The target is UDP-glycosyltransferase 89B1 from Morella rubra.

Target sequence: MSMTTATGVHILVYPYPTSGHIIPLLDLTQRLLIRGLTVTVLVTPDNLPLLEPYLSTHPSSLKQLVLPARSPAISFPPLKRIVSNIRAFRDLHYPMLLQWFQSQSSPPIAIVSDILLAWTRHLASELGVPRIVFCPCSAFALSVGFSMGSDPQEPDDPEDMNFQVSFPRIPKSQVYPWWQIPLHVRYFRGDPDKEFFMSNLLDNAANWGFCLTRSSSWSACTLTI

Starting nanobody, numbered sequentially along the chain: QVQLQESGGGLVQAGGSLRLSCAASGRTPNFNSMGWYRQAPGKERELVATISRDGFPYYADSVRGRFTIARDNAKNTVYLQMNSLNPEDTAVYYCNAVTRRLGEIRINQYWGQGTQVTVSS

Co-folded model of the target and the binder:
Amino acid sequence: MSMTTATGVHILVYPYPTSGHIIPLLDLTQRLLIRGLTVTVLVTPDNLPLLEPYLSTHPSSLKQLVLPARSPAISFPPLKRIVSNIRAFRDLHYPMLLQWFQSQSSPPIAIVSDILLAWTRHLASELGVPRIVFCPCSAFALSVGFSMGSDPQEPDDPEDMNFQVSFPRIPKSQVYPWWQIPLHVRYFRGDPDKEFFMSNLLDNAANWGFCLTRSSSWSACTLTI
Amino acid sequence: QVQLQESGGGLVQAGGSLRLSCAASGRTPNFNSMGWYRQAPGKERELVATISRDGFPYYADSVRGRFTIARDNAKNTVYLQMNSLNPEDTAVYYCNAVTRRLGEIRINQYWGQGTQVTVSS
């Protein structure tokens, strides 16, 4: 069976540079390559070994863009490290990506970038390309995050782990006990790192669409309004 | 046939302010981005600030909090308000505009001729 190829279509794929985000995004990348697309994957040097097997398999259609990492001064707590990394990648990679796009004879016509890298929507807007959000999480988990970020539900007693939270606007949602609610959405107001993380999450709402994963496989891509 | 013309450069004392303007003329497209780069003697041209047609700005670390970029789409004009200037801001400032026309693969760039900003100590 032959597939119709999308001639002249080049996609930039930009994972958050940890294996937990890179590996699921490489699964998406392989599906794009099978469809006949040209894909450039952005990696930092420490993560290049994760890409190398795919480069060997797809030598003409898969390309690498290796950009430097800034070593974080902050290794703990984990949320502060993540927030620090997001800022560092923005400050370091934004001008490099602008220059890289401008130097290409056939630059990408779309950016698929990790949900943690919401700042790339501004880059995409400047370059006249759509941004598609990649999230290595379920559509339900993402919807809970958006709902709690916009309209927090919190028990008065912090020890009430069975406080019931409902999401009437999420299809097929149930009532969930507090212990099931992700930690980063709990009591986030007044905490600078949680506020930055939630603001970054909510900034993804103005994108062309989302690509989400279910367990170990892809389930859907949707267009953003 | 697009031309970008900078204005507002000059000499200013450290701590002072300047406002740069850049107007596009000719058969101007609806630019995806307008912005400012700078080049000091003996250094590479570097990004200062950009702003998309939707009004979303980006600033280099060295100017964040001191410089403000703004855009008037109706006039095809971009502005850079530069506050708290220091001698390290001394450079030729170049206006830049970027577009990708519908159906084209390539990104088109347009550059101004530059305006000198000199900050004395």

All structures and outcomes described here come from computed predictions, not from measurement.

The first design puts proline in place of Leu102 and arginine in place of Ile105, both in the binder's CDR3. Predicted binding moves upward. Position 102 has no steady contact before or after, while position 105 trades packing against target Ser106 for glancing contacts with Ser105, Ser106 and Pro107. These contacts do not explain the gain. Both replacements pass into the parent, the best design so far.

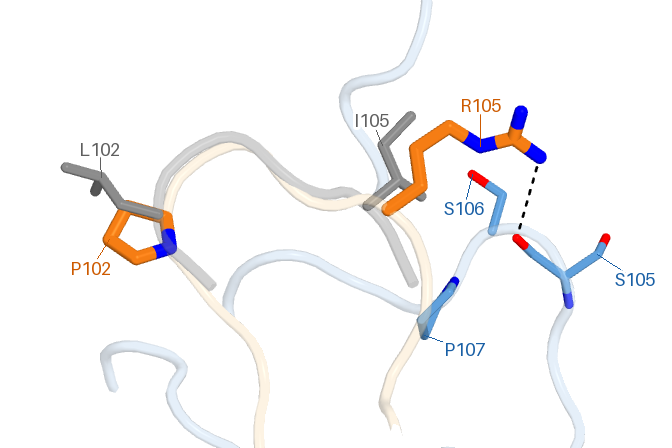
Arginine in place of Ile105 and proline in place of Leu102, with old side chains gray, new ones orange, and target Ser105, Ser106 and Pro107 blue. Dashes in these pictures mark polar contacts in a single prediction; the discussion ignores those that don't recur across predictions.

With valine in place of Phe56 in CDR2 and aspartate in place of Arg100 in CDR3, the second design is predicted to underperform the parent by far. It has no reliable pose. In the parent, Phe56 rests against target Arg121 and His122, and Arg100 hydrogen-bonds to the target backbone at Pro107 and Pro108. Valine offers less surface and aspartate cannot donate such bonds, so either could be responsible.

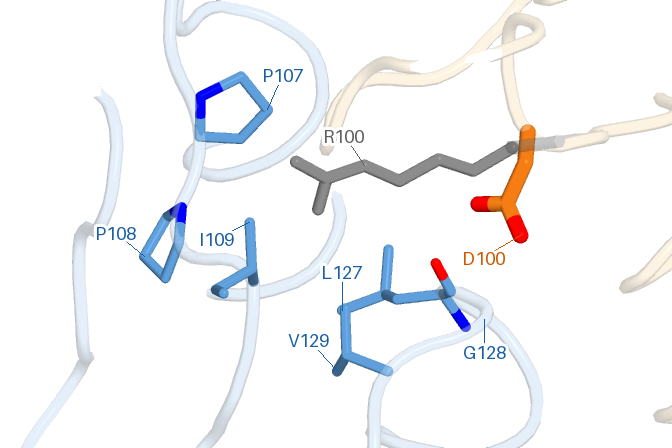
Aspartate in place of Arg100, overlaid on the parent's pose, with target Pro107, Pro108 and Ile109.

Lysine in place of Thr50, in CDR2, makes a far worse predicted binder than the parent. Threonine hydrogen-bonds to target Glu126 and packs against it, whereas the variant cannot be placed with confidence. Although lysine complements the glutamate's charge, it is probably too long for the space.

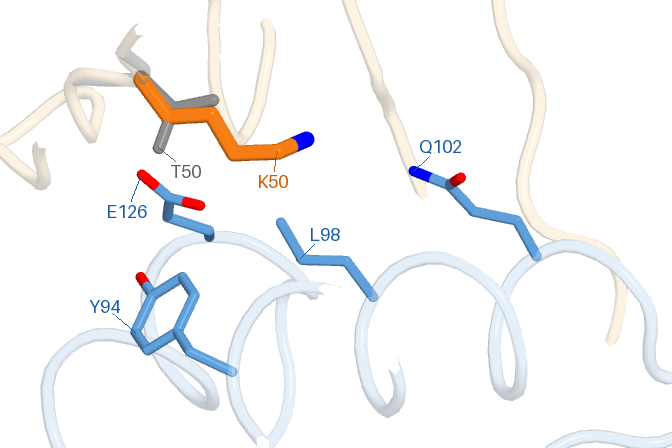
Lysine in place of Thr50, overlaid on the parent's pose, with target Tyr94, Leu98, Gln102 and Glu126.

The fourth design has leucine in place of Arg100 and valine in place of Arg106, and computed binding falls steeply. No dependable pose emerges. The parent's Arg106 only grazes target Ser105 and Pro107, so the likelier cause is leucine's inability to make the hydrogen bonds of Arg100, although neither replacement is tested alone.

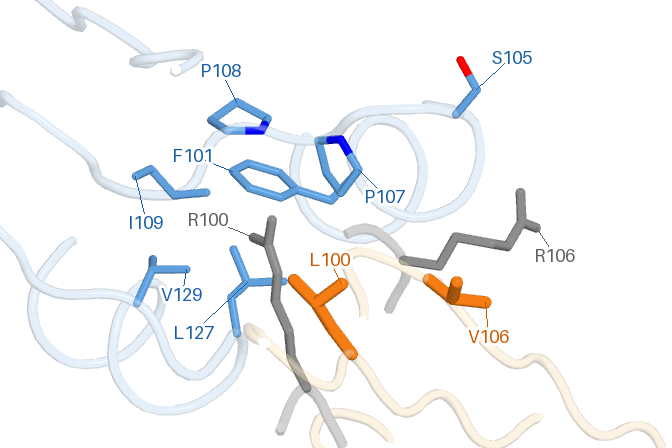
Leucine in place of Arg100 and valine in place of Arg106, with target Ser105, Pro107 and Pro108.

With alanine in place of Arg105, modelled binding parallels that of the parent, which is retained. Arginine brushes target Ser105, Ser106 and Pro107, and alanine still brushes Pro107. The long, charged side chain appears to contribute little here.

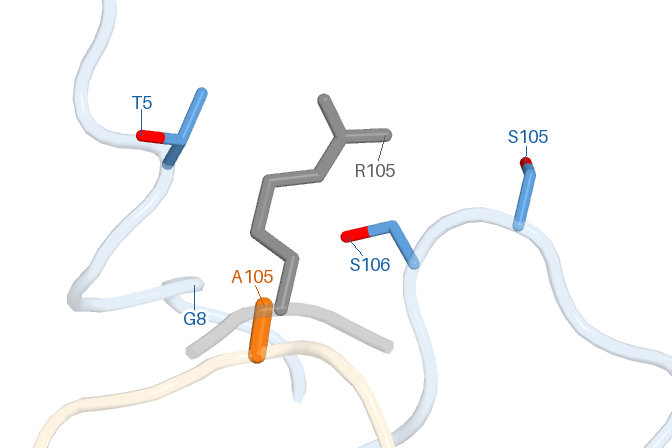
Alanine in place of Arg105, with target Thr5, Gly8, Ser105 and Ser106.

Proline in place of Ile51, in CDR2, gives a worse predicted binder than the parent. Isoleucine scarcely reaches target Glu126 and proline makes no steady contact, but the pose shifts. Binder Thr50 loses its hydrogen bond to target Glu126, and framework Leu47 leaves target Pro95. Binder Phe56 trades packing for a backbone hydrogen bond at target His122, which binder Tyr58 now meets, and binder Asp61 gains a salt bridge to target Arg87. Proline restricts the backbone and lacks an amide hydrogen, so it may distort the strand that positions its neighbours.

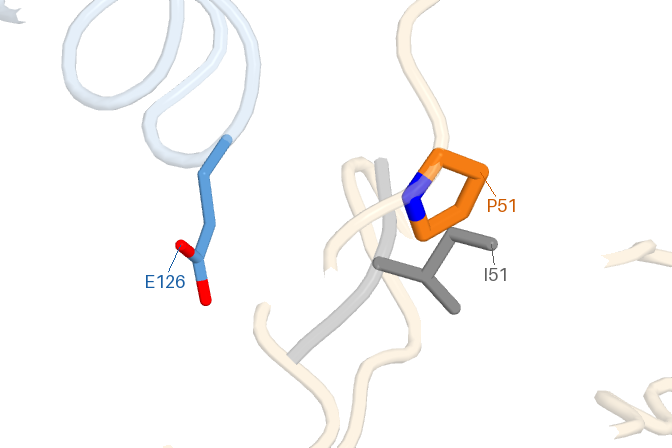
Proline in place of Ile51, with target Glu126.

The seventh design carries asparagine in place of both Ile51 and Phe56, and tyrosine in place of Arg105. In prediction it greatly underperforms the parent, and its pose is unresolved. Of the three original residues, only Phe56 packs appreciably, against target Arg121 and His122. Losing its ring may matter, as may a polar residue at the normally inward-facing position 51.

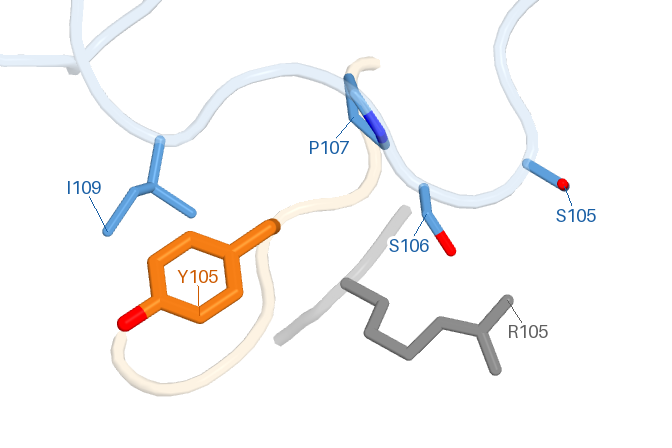
Tyrosine in place of Arg105, with target Ser105, Ser106, Pro107 and Ile109.

Phenylalanine in place of Tyr58, in CDR2, yields a far better predicted binder and becomes the parent. Tyrosine lies against target Arg90 and Tyr94, while phenylalanine lies against Asp91, Tyr94 and Pro95 on the same helix. Only a hydroxyl is removed, which suggests that the ring settles better here without a polar group that is costly to bury.

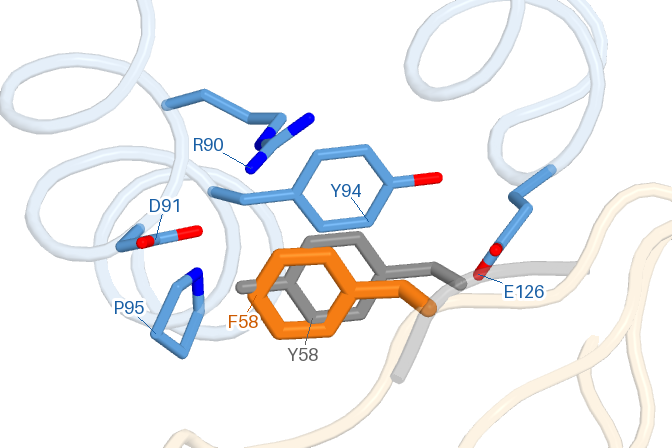
Phenylalanine in place of Tyr58, with target Arg90, Asp91, Tyr94 and Pro95.

The ninth design puts serine in place of both Phe56 and Arg105, and valine in place of Phe58. The predicted direction is sharply downward, with no trustworthy pose. Both rings are gone, one from target His122 and the other from target Asp91, Tyr94 and Pro95. So is Arg105, which in this parent hydrogen-bonds to target Ser106 and the Gly8 backbone. Lost aromatic packing is a plausible cause, though not an isolated one.

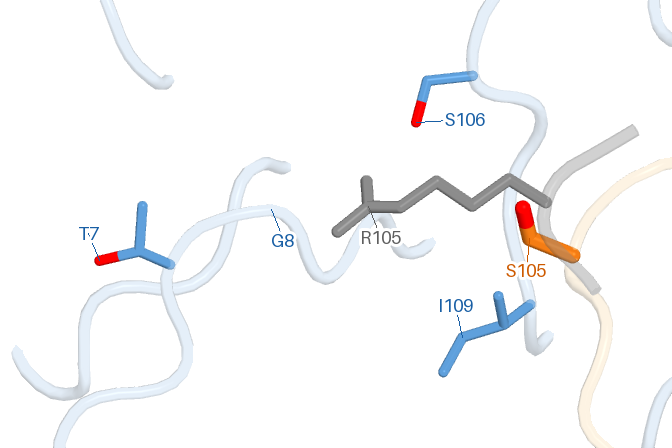
Serine in place of Arg105, with target Thr7, Gly8, Ser106 and Ile109.

With leucine in place of both Val98 and Ile107, and alanine in place of Gln109, all in CDR3, the tenth design is predicted to outperform the parent. Binder Leu98 packs against target Gln102, which valine hardly reaches. Binder Leu107 keeps target Phe101 and Gln102 and exchanges Pro107 for Leu127, while binder Ala109 largely withdraws from Gln102. Framework Tyr37 gains a hydrogen bond to that glutamine, and one bond from binder Arg100 moves from the backbone of target Pro107 to that of Leu127. Binder Arg64 also no longer sits near the like-charged target Arg90. The replacements seem to improve the fit as a group, and all three are carried forward.

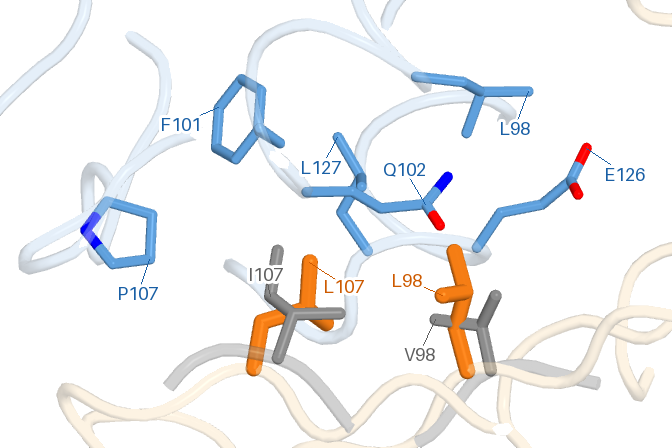
Leucine in place of Ile107 and Val98, with target Phe101, Gln102, Pro107 and Leu127.

Serine in place of Arg100 with methionine in place of Arg105 is expected to bind far worse than the parent. Arg100 had bonded to the target backbone at Pro108 and Leu127 and rested against Val129. The variant adopts a different pose, where serine only skims target Arg90 and position 105 leaves target Gly8 for Arg90, Trp119, Phe196, Asn200 and Asp203. Serine is probably too short to anchor the loop, and methionine's new contacts do not amount to a better interface.

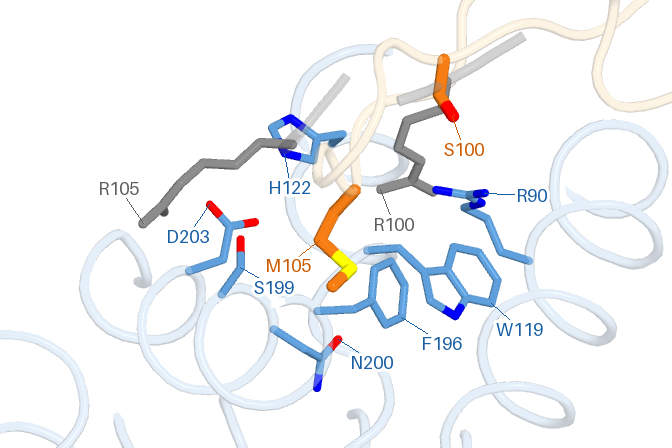
Methionine in place of Arg105 and serine in place of Arg100, with the parent overlaid on the variant's pose, near target Arg90, Trp119 and Phe196.

The twelfth design has phenylalanine in place of Thr50, threonine in place of Pro102 and leucine in place of Gly103. Computed binding drops greatly, and the pose is uncertain. The parent's Pro102 and Gly103 lightly touch target Gly128 and Ile109, respectively. Phenylalanine cannot keep the bond from Thr50 to target Glu126 and, like lysine, may crowd the site, although a reshaped CDR3 could also contribute.

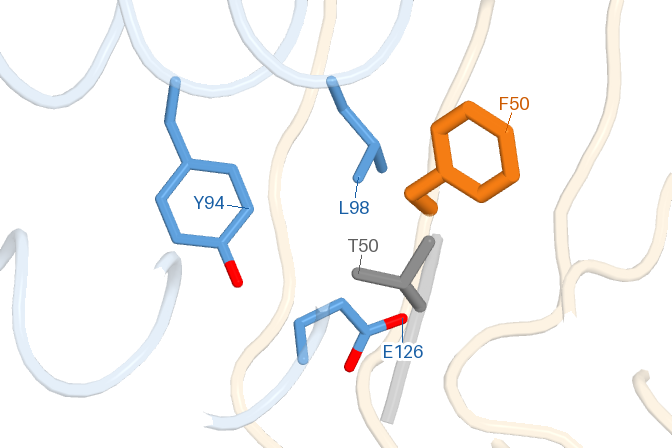
Phenylalanine in place of Thr50, with target Tyr94, Leu98 and Glu126.

With leucine in place of Phe58 and methionine in place of the binder's Leu98, modelled binding falls far short of the parent's. Methionine preserves the packing against target Gln102. Phe58, however, spans target Arg90, Asp91, Tyr94 and Pro95, and leucine retains only Tyr94. This suggests that position 58 needs a broad ring as well as hydrophobicity.

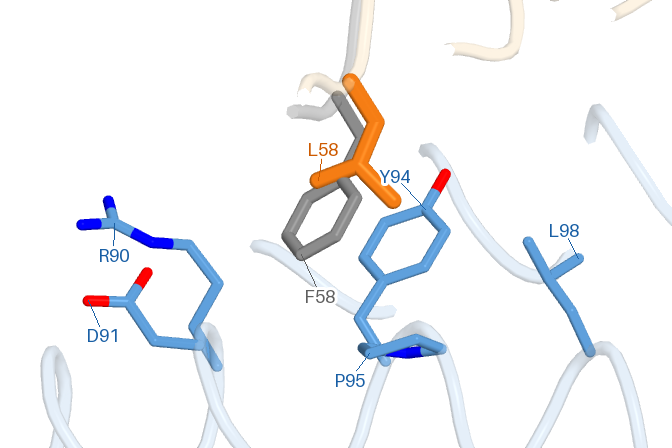
Leucine in place of Phe58, with target Arg90, Asp91, Tyr94 and Pro95.

Glycine in place of Ser33, in CDR1, with isoleucine in place of Arg105 gives about as good a predicted binder as the parent, which is kept. Serine's hydrogen bond and packing with target Glu126 give way to a bond between the two backbones, which may compensate. Position 105 moves from target Gly8 to Ser106, and binder Tyr37 loses its bond to target Gln102.

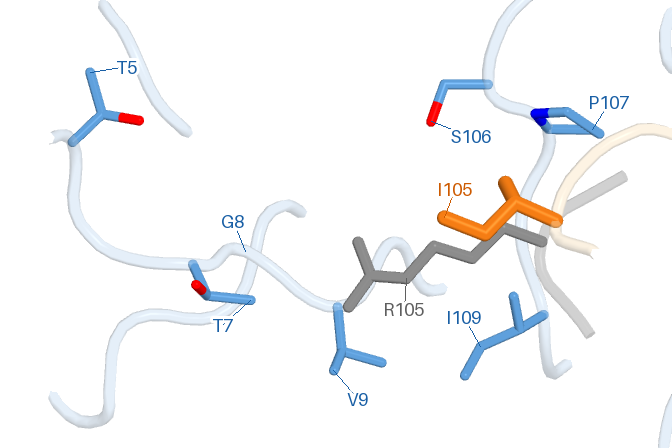
Isoleucine in place of Arg105, with target Gly8, Ser106 and Pro107.

The tenth design is the best overall, with a confidently modelled interface and far better predicted binding than the start. It differs from the starting nanobody by Phe58, Leu98, Pro102, Arg105, Leu107 and Ala109.

Final sequence: QVQLQESGGGLVQAGGSLRLSCAASGRTPNFNSMGWYRQAPGKERELVATISRDGFPFYADSVRGRFTIARDNAKNTVYLQMNSLNPEDTAVYYCNALTRRPGERRLNAYWGQGTQVTVSS

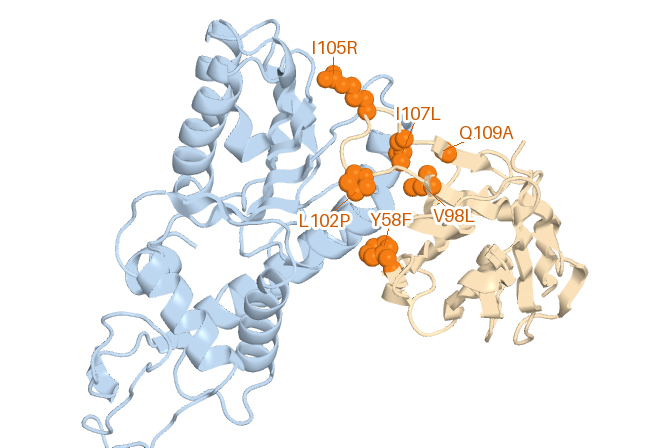
The whole final complex, with the target pale blue, the binder pale orange and side chains that differ from the start as orange spheres.

Against this target, the predictions favor aromatic packing from CDR2: phenylalanine at binder position 58 against the helix bearing Tyr94 and Pro95 and, less certainly, at 56 against target His122. They favor a small hydrogen-bonding threonine at 50 for target Glu126. In CDR3 they favor arginine at 100 to reach the target backbone, and leucines at 98 and 107 with alanine at 109 around target Gln102, though this evidence comes from combined replacements. Binder position 105 appears tolerant, and 33 can accept glycine. The predictions disfavor long or bulky residues at 50, proline at 51, and designs that give up either ring or Arg100.